# Changing a minibinder against UPF0340 protein BN810_00511

The target was UPF0340 protein BN810_00511 from Bacillota, or possibly one domain of it.

Target sequence: MDLKEQIKNSLFEIIELSKIKKGQILLIGCSTSEVSGFKIGSHSAEDVGYELAQTALDILNEKGIYIAAQCCEHLNRAVVVSREAISKFNLEEVNVVPWLKGGGSFATATYKLLGDDAAVVETIKADAGLDIGAVMIGMRLKEVAVPVRLKNNKIGEAAVSGARVRPKFIGGERAKYNEDLK

Starting binder, 64 residues: MLTEEQITEALKELVKEQAEAEGVKLTDYQLRFNTREYLMMVKAGNGYSEEEIRRIWEEVKKSQ

This is the structural model for those sequences.
């Protein structure tokens, strides 16, 4: 199964399991070095990042879900989003342009693919998440984020996990809770 | 063989080390989420190997 099909399957699965809706935002953190492993001469990190980002963006655009691509630590895990998402989620744009050695190849590719609509924000509280390569996505999710076991849990050599979000329980002994929101 | 509790403690330390190396300050909530996520990867047979986890656990044990 090629990388395009692997990320497609993982994305469809997390979209289903998280119950994310049209108009919400999904965070993707991706280490293309983990996807590739230490394999020289097979694919460049740029090519892998572009293929994965293009596939993810095509799927999310078709479903009306906003992409949030987490940058690497060199940009403090800043997040690539569309300018439409800035307005919709009332985000504050920051000034940086991701590139292969300063943002990671997945986030850089997402920035390039969004073109004139690309923006970067310092942080986001996303409605669901996909972690490709154990890159610490917990800082970019709404509370309460819950890890989701995926059947489609590997892309290339990278371990993959999902996240869903549920409302926080509030109150105590006398509280009543909506069972549909657990 | 390590218990799930020992694995969890090793992964918690790994997440702390990862965050420290990157200058990221994690809340308790964020630490627990990232640790549980990594545990889910390990239990699925991927992510960190048993050898890597054992090495980390030995370091955790020394610091207790």
């Amino acid at each position: 199964m090629d990388l395009k099909e692997q990320i497609k399957n993982s994305l469809f699965e997390i979209i289903e399991l998280s119950k994310i809706k049209k108009g919400q935002i999904l965070l993707i953190g991706c280490s293309t070095s983990e996807v590739s492993g230490f394999k020289i001469g097979s694919h460049s990190a740029e090519d892998v990042g572009y293929e994965l980002a293009q596939t993810a963006l095509d799927i999310l655009n078709e479903k009306g879900i906003y992409i949030a691509a987490q940058c690497c630590e060199h940009l403090n895990r800043a997040v690539v989003v569309s300018r439409e998402a800035i307005s919709k989620f009332n985000l504050e744009e920051v000034n940086v342009v991701p590139w292969l050695k300063g943002g990671g190849s997945f986030a850089t590719a997402t920035y390039k693919l969004l073109g004139d609509d690309a923006a970067v924000v310092e942080t986001i509280k996303a409605d669901a998440g996909l972690d490709i390569g154990a890159v610490m996505i917990g800082m970019r999710l709404k509370e309460v984020a819950v890890p989701v076991r995926l059947k489609n849990n590997k892309i290339g050599e990278a371990a993959v996990s999902g996240a869903r979000v549920r409302p926080k329980f509030i109150g105590g002994e006398r509280a009543k809770y909506n069972e549909d929101l657990k | 063989m390590l218990t799930e509790e020992q694995i969890t403690e090793a992964l918690k330390e790994l997440v702390k080390e990862q965050a420290e190396a990157e200058g990221v300050k994690l809340t308790d909530y964020q630490l627990r989420f990232n640790t549980r996520e990594y545990l889910m990867m390990v239990k699925a047979g991927n992510g960190y190997s048993e050898e890597e986890i054992r090495r980390i656990w030995e370091e955790v044990k020394k610091s207790q």

Every structure and binding outcome here was predicted by computation, and none was measured.

## 1. M41→Q

The M41→Q variant was predicted to bind far less strongly than the starting design. In the binder's second helix, M41 had rested against target residues D131, A134, A159, V160 and S161. With glutamine, the binder could not be placed reliably on the target. A polar amide was probably a poor substitute for methionine among these mostly small or nonpolar neighbours.

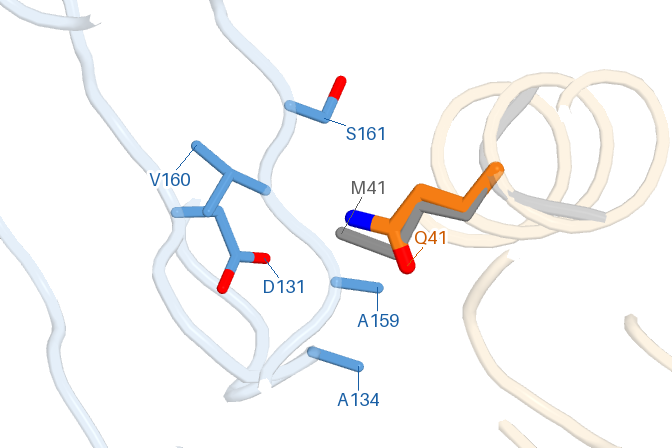
M41→Q laid onto the earlier pose near target D131, A134, A159, V160 and S161, with the old side chain gray, the new one orange and target residues blue. These views use one predicted model apiece and draw its polar contacts as dashes; the text goes by what most predictions agree on, which may be fewer bonds.

## 2. L14→K and M40→E

With L14→K and M40→E, the binder was predicted to grip the target far worse, and its position became uncertain. L14, in the first helix, had made no consistent target contact, while M40, in the second, had leaned on target P147, V148 and R149. Both changes put a charge in place of a hydrophobic group, and this mutant could not separate their effects.

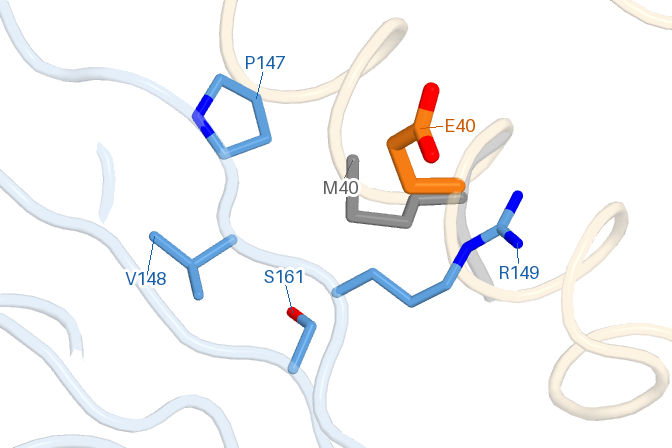
M40→E with target P147, V148, R149 and S161.

## 3. A19→E

Introducing A19→E sharply lowered the predicted affinity. The small A19, in the binder's first helix, had sat against target M136, and the mutant yielded no dependable model of the complex. Glutamate may have been too large or too polar to lie beside that methionine.

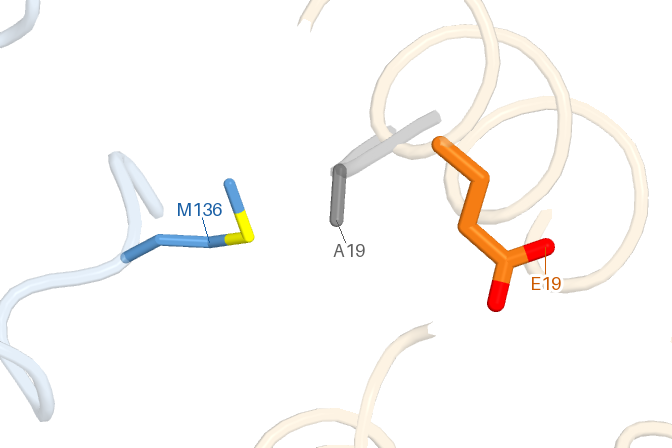
A19→E laid onto the earlier pose beside target M136.

## 4. K43→M

Predicted binding after K43→M was greatly reduced, with no clear docking position. K43, in the binder's second helix, had only grazed target R149, so the contacts did not explain a loss of this size.

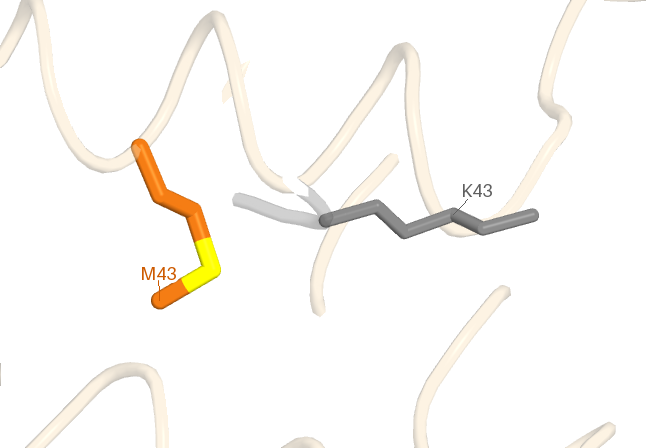
K43→M laid onto the earlier pose, with no target residue near enough to draw.

## 5. N46→K

The N46→K variant was expected to bind far less strongly. From the loop after the binder's second helix, N46 had hydrogen-bonded to the backbone of target N153 and rested on target A159. The lysine mutant had no reliable placement. Its long, charged side chain probably could not reproduce the close fit of the short amide.

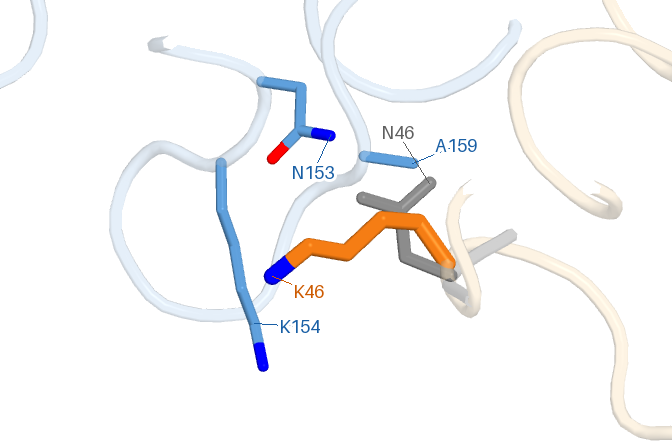
N46→K laid onto the earlier pose near target N153, K154 and A159.

## 6. A44→Y

With A44→Y, the modelled grip on the target was about the same. A44, in the binder's second helix, had brushed target R149 and N153. Tyrosine lay against R149, and its backbone hydrogen-bonded to N153. Meanwhile, binder N46 traded its bond to the N153 backbone for one to the backbone of target E157. The contacts seemed to have rearranged without net benefit, and the starting design remained the best so far.

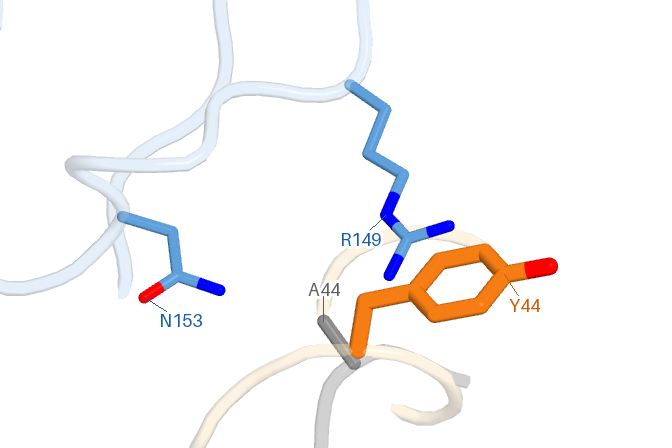
A44→Y with target R149 and N153.

## 7. E37→L

Introducing E37→L raised the predicted affinity. In the binder's second helix, E37 had pressed against target D131, I137, P147 and S161, which put its negative charge close to that of D131. Leucine kept the same neighbours and carried no charge. The gain probably came from removing the repulsion and giving I137 and P147 a nonpolar partner. This mutant became the best design so far, and L37 was carried forward.

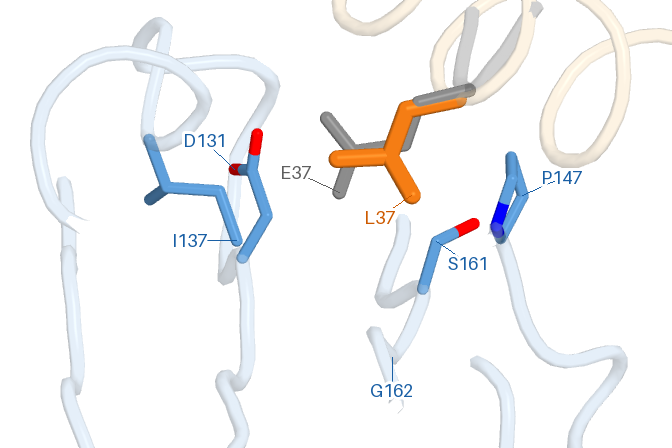
E37→L with target D131, I137, P147, S161 and G162.

## 8. Y38→R

Predicted binding after Y38→R was reduced relative to the L37 design. Y38, in the binder's second helix, had lain against target A134 and hydrogen-bonded to the backbone at A134 and M136. Arginine kept only the bond to A134. Tyrosine's flat ring and hydroxyl apparently served this loop better than a flexible, charged chain did.

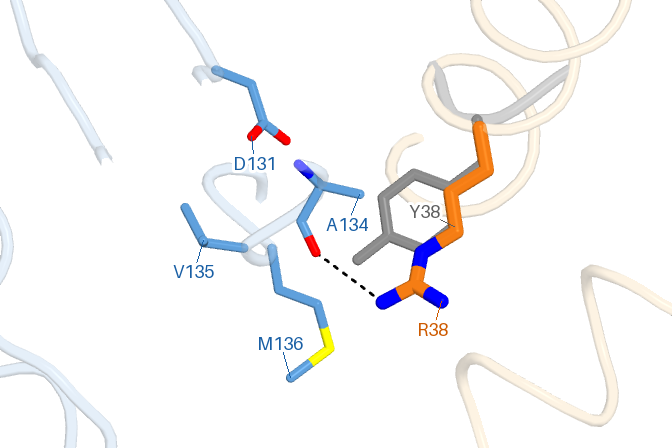
Y38→R with target D131, A134, V135 and M136.

## 9. M41→Y

The M41→Y variant was predicted to bind far less strongly. Of the target residues that had surrounded binder M41 (D131, A134, A159, V160 and S161), tyrosine still rested only on A159. Binder N46 also lost a hydrogen bond to target N153. Taken with the glutamine mutant, this suggested a site that needed a side chain both nonpolar and slender.

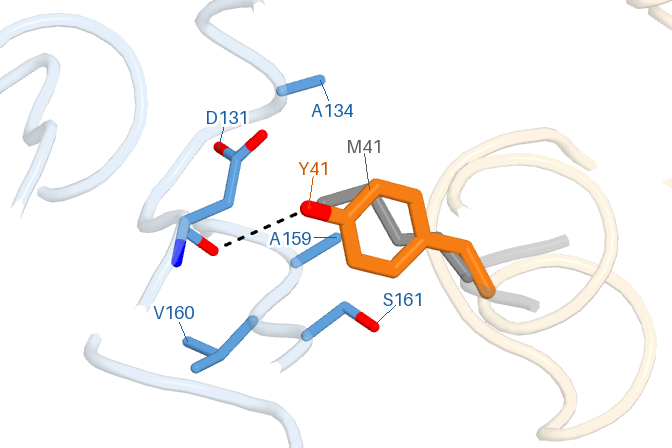
M41→Y with target D131, A134, A159, V160 and S161.

## 10. A19→M and Y48→D

With A19→M and Y48→D, the computed grip was far worse. Methionine at binder position 19 still touched target M136. In the loop after the second helix, Y48 had skimmed target A134, whereas aspartate made no lasting contact. Binder Q18 also lost its hydrogen bond to the A134 backbone, and binder N46 lost its bonds to target N153. Crowding at 19, loss of the ring at 48, or both might have unsettled the interface.

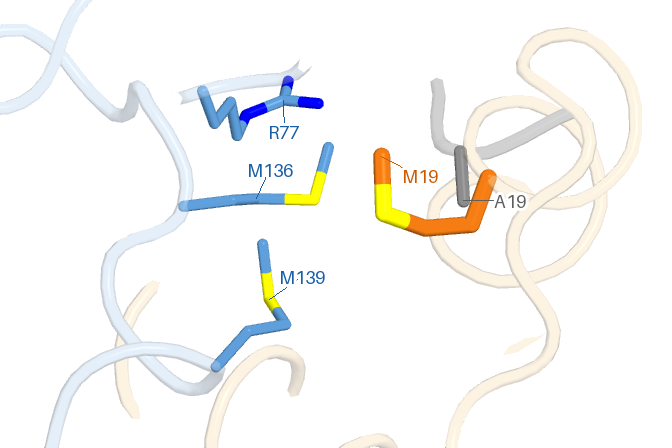
A19→M with target R77, M136 and M139.

## 11. N34→T

Introducing N34→T lowered the predicted affinity. N34, in the binder's second helix, had rested on target M136 and hydrogen-bonded to the backbone of target G138. Threonine lost that bond and hardly reached M136. Binder A19 also came away from M136, and binder K43 sat near the like charge of target R149. Although polar, threonine probably lacked the reach and geometry of asparagine's amide.

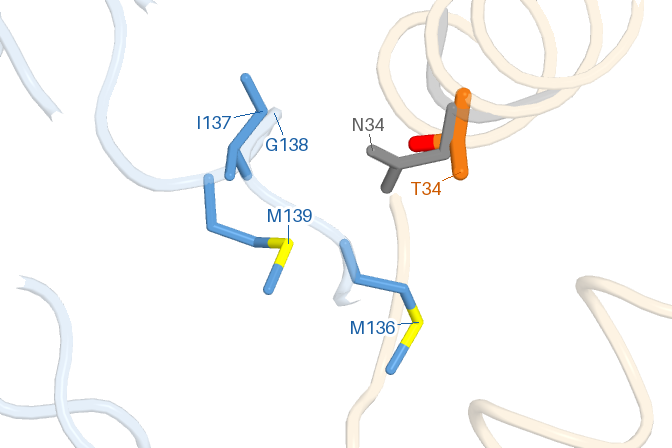
N34→T with target M136, I137, G138 and M139.

## 12. V24→E

Predicted binding after V24→E was essentially unchanged. In the loop between the binder's first and second helices, V24 had lightly touched target M139. Glutamate brushed target N76, R77, M136 and M139 but formed no salt bridge with R77. The position seemed peripheral enough to tolerate a charge, and the best design so far kept its valine.

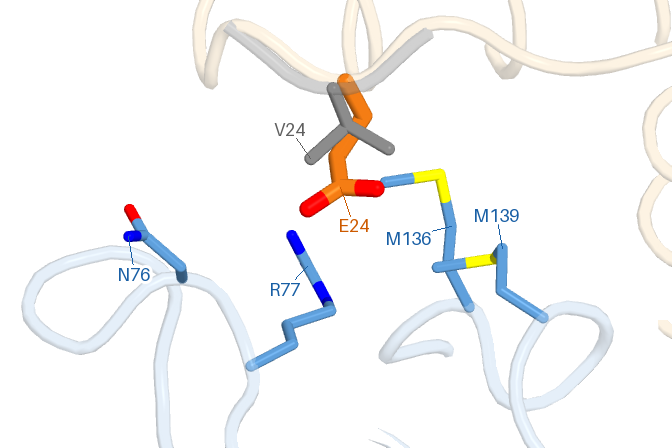
V24→E with target N76, R77, M136 and M139.

## 13. F33→I and N34→T

The variant with F33→I and N34→T was predicted to bind far less strongly. In the binder's second helix, F33 had nestled among target G138, L141, A145, V146, P147 and A163, while N34 bonded to the G138 backbone. The mutant docked differently, with I33 against target L57 and N61, and T34 hydrogen-bonded to N61. Since N34→T alone had done less harm, losing the aromatic ring probably added to the damage.

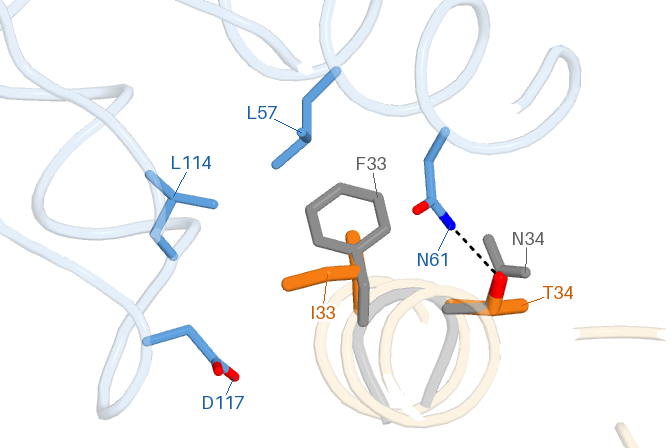
F33→I and N34→T, with the old binder laid onto the new pose near target L57, N61, L114 and D117.

## 14. L26→E and L37→R

With L26→E and L37→R, the binder was expected to grip far worse, and no trustworthy arrangement emerged. L26, in the loop before the binder's second helix, had covered target M139, and L37 had lain against target D131, I137, P147 and S161. Arginine could in principle have paired with D131, but both changes brought charge to hydrophobic contacts. Either might have caused the loss.

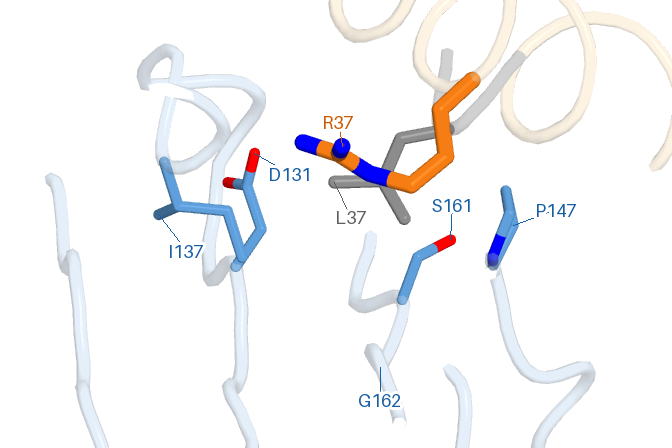
L37→R laid onto the earlier pose near target D131, I137, P147, S161 and G162.

## 15. L37→M and M40→E

Introducing L37→M and M40→E into the binder's second helix raised the predicted affinity. Methionine at 37 kept target I137, P147 and S161, left D131, and reached G162 and A163. Where M40 had leaned on target P147, V148 and R149, glutamate only skimmed P147, R149 and S161. Binder A44 settled against target N153, while binder K43 lay near the like charge of R149.

Methionine's longer, flexible chain may have fitted the strand better, though neither change was tested alone. E40 was tolerated here, which hinted that L14→K or the surrounding sequence had mattered in mutant 2. This became the best design so far, and both changes were carried forward.

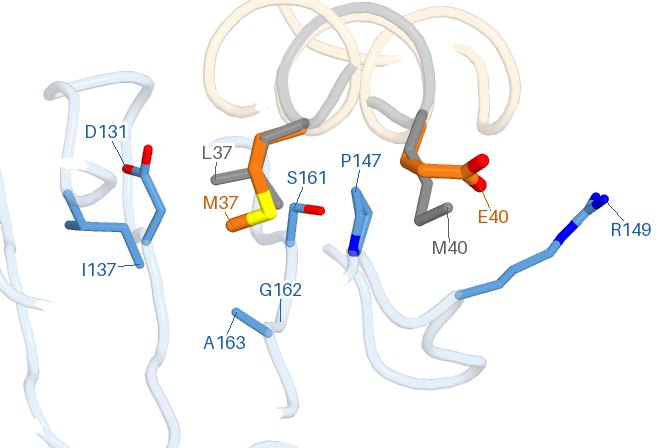
L37→M and M40→E with target D131, I137, P147, R149, S161, G162 and A163.

## 16. N34→V and E40→W

Predicted binding after N34→V and E40→W fell far below that of the M37, E40 design, and the binder's placement was unresolved. Valine had no side-chain group to replace the hydrogen bond from binder N34 to target G138. Tryptophan added bulk where binder E40 had only grazed target P147, R149 and S161. The missing amide fitted the earlier N34→T result, but tryptophan's share was unknown.

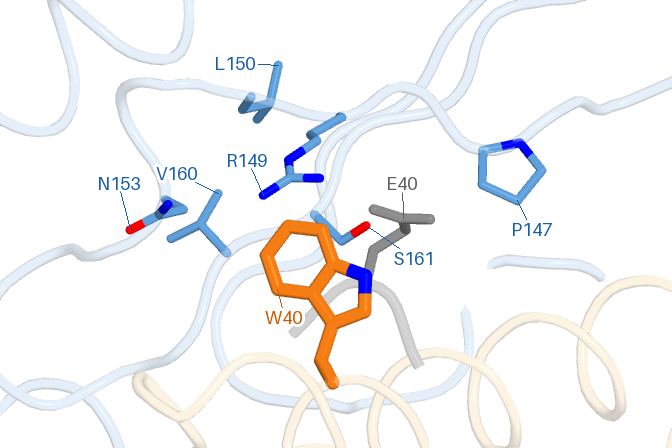
E40→W laid onto the earlier pose near target P147, R149, L150, N153, V160 and S161.

## 17. R36→V

The R36→V variant was predicted to bind less strongly. Both side chains, in the binder's second helix, rested on target P147, so the contacts offered no clear cause. Valine's lower preference for helices may have played a part.

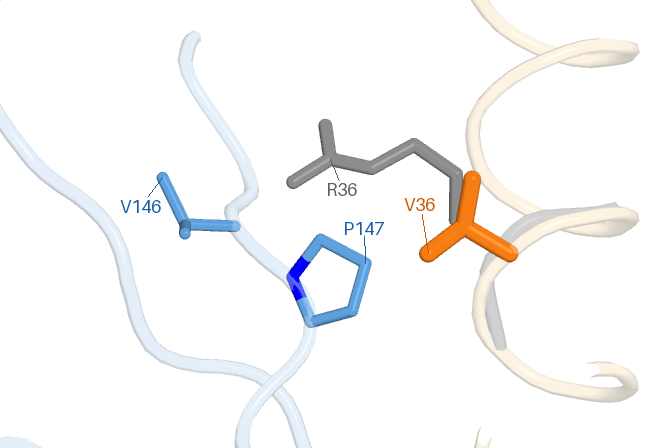
R36→V with target V146 and P147.

## 18. N34→R

With N34→R, the modelled grip was far worse, and the binder had no well-defined position. Arginine can donate hydrogen bonds, but it was probably too long for the space that binder N34 had occupied beside target M136 and the G138 backbone. As with threonine and valine, asparagine's particular size and amide seemed hard to replace.

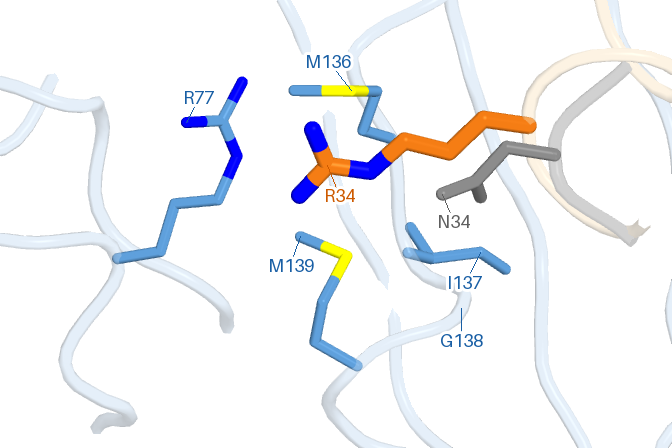
N34→R laid onto the earlier pose near target R77, M136, I137, G138 and M139.

## The resulting design

Mutant 15 was the best overall. It differed from the start by E37→M and M40→E, was predicted to bind far more strongly, and had a confidently modelled interface.

Final sequence: MLTEEQITEALKELVKEQAEAEGVKLTDYQLRFNTRMYLEMVKAGNGYSEEEIRRIWEEVKKSQ

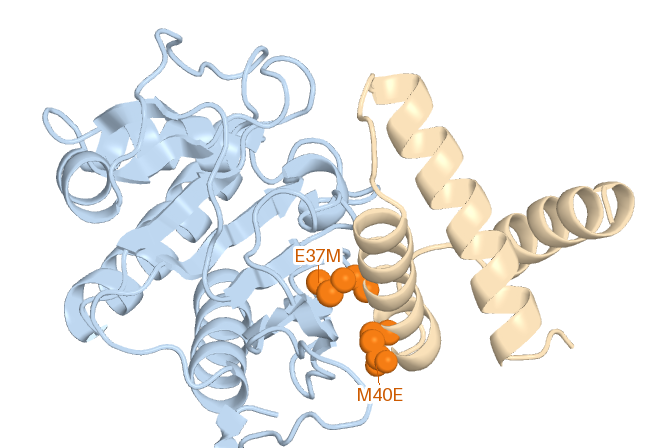
The whole final complex, with the target pale blue, the binder pale orange and the side chains that differ from the start as orange spheres.

## What this target wants from a binder

The predictions favored a helix presenting nonpolar side chains to the target's strands and adjoining loop. At binder position 33, that meant an aromatic ring against target L141, A145, V146 and P147. Position 37 called for leucine or methionine beside target I137 and P147, and position 41 for a slender methionine against target A134 and A159 to S161.

Around this core, the predictions favored well-fitted hydrogen bonds to the target's backbone: binder N34 to G138, Y38 to A134 and M136, and N46 to N153. They also favored keeping a small alanine at binder position 19 beside target M136, and retaining binder R36 and K43 for reasons the contacts left unclear. Binder positions 24 and 44 were more forgiving, and 40 accepted glutamate alongside M37.

The main things to avoid were a negative charge at binder position 37 next to target D131, an amide or a bulky ring at 41, and replacements that gave up the close hydrogen-bonding fit at 34, 38 or 46.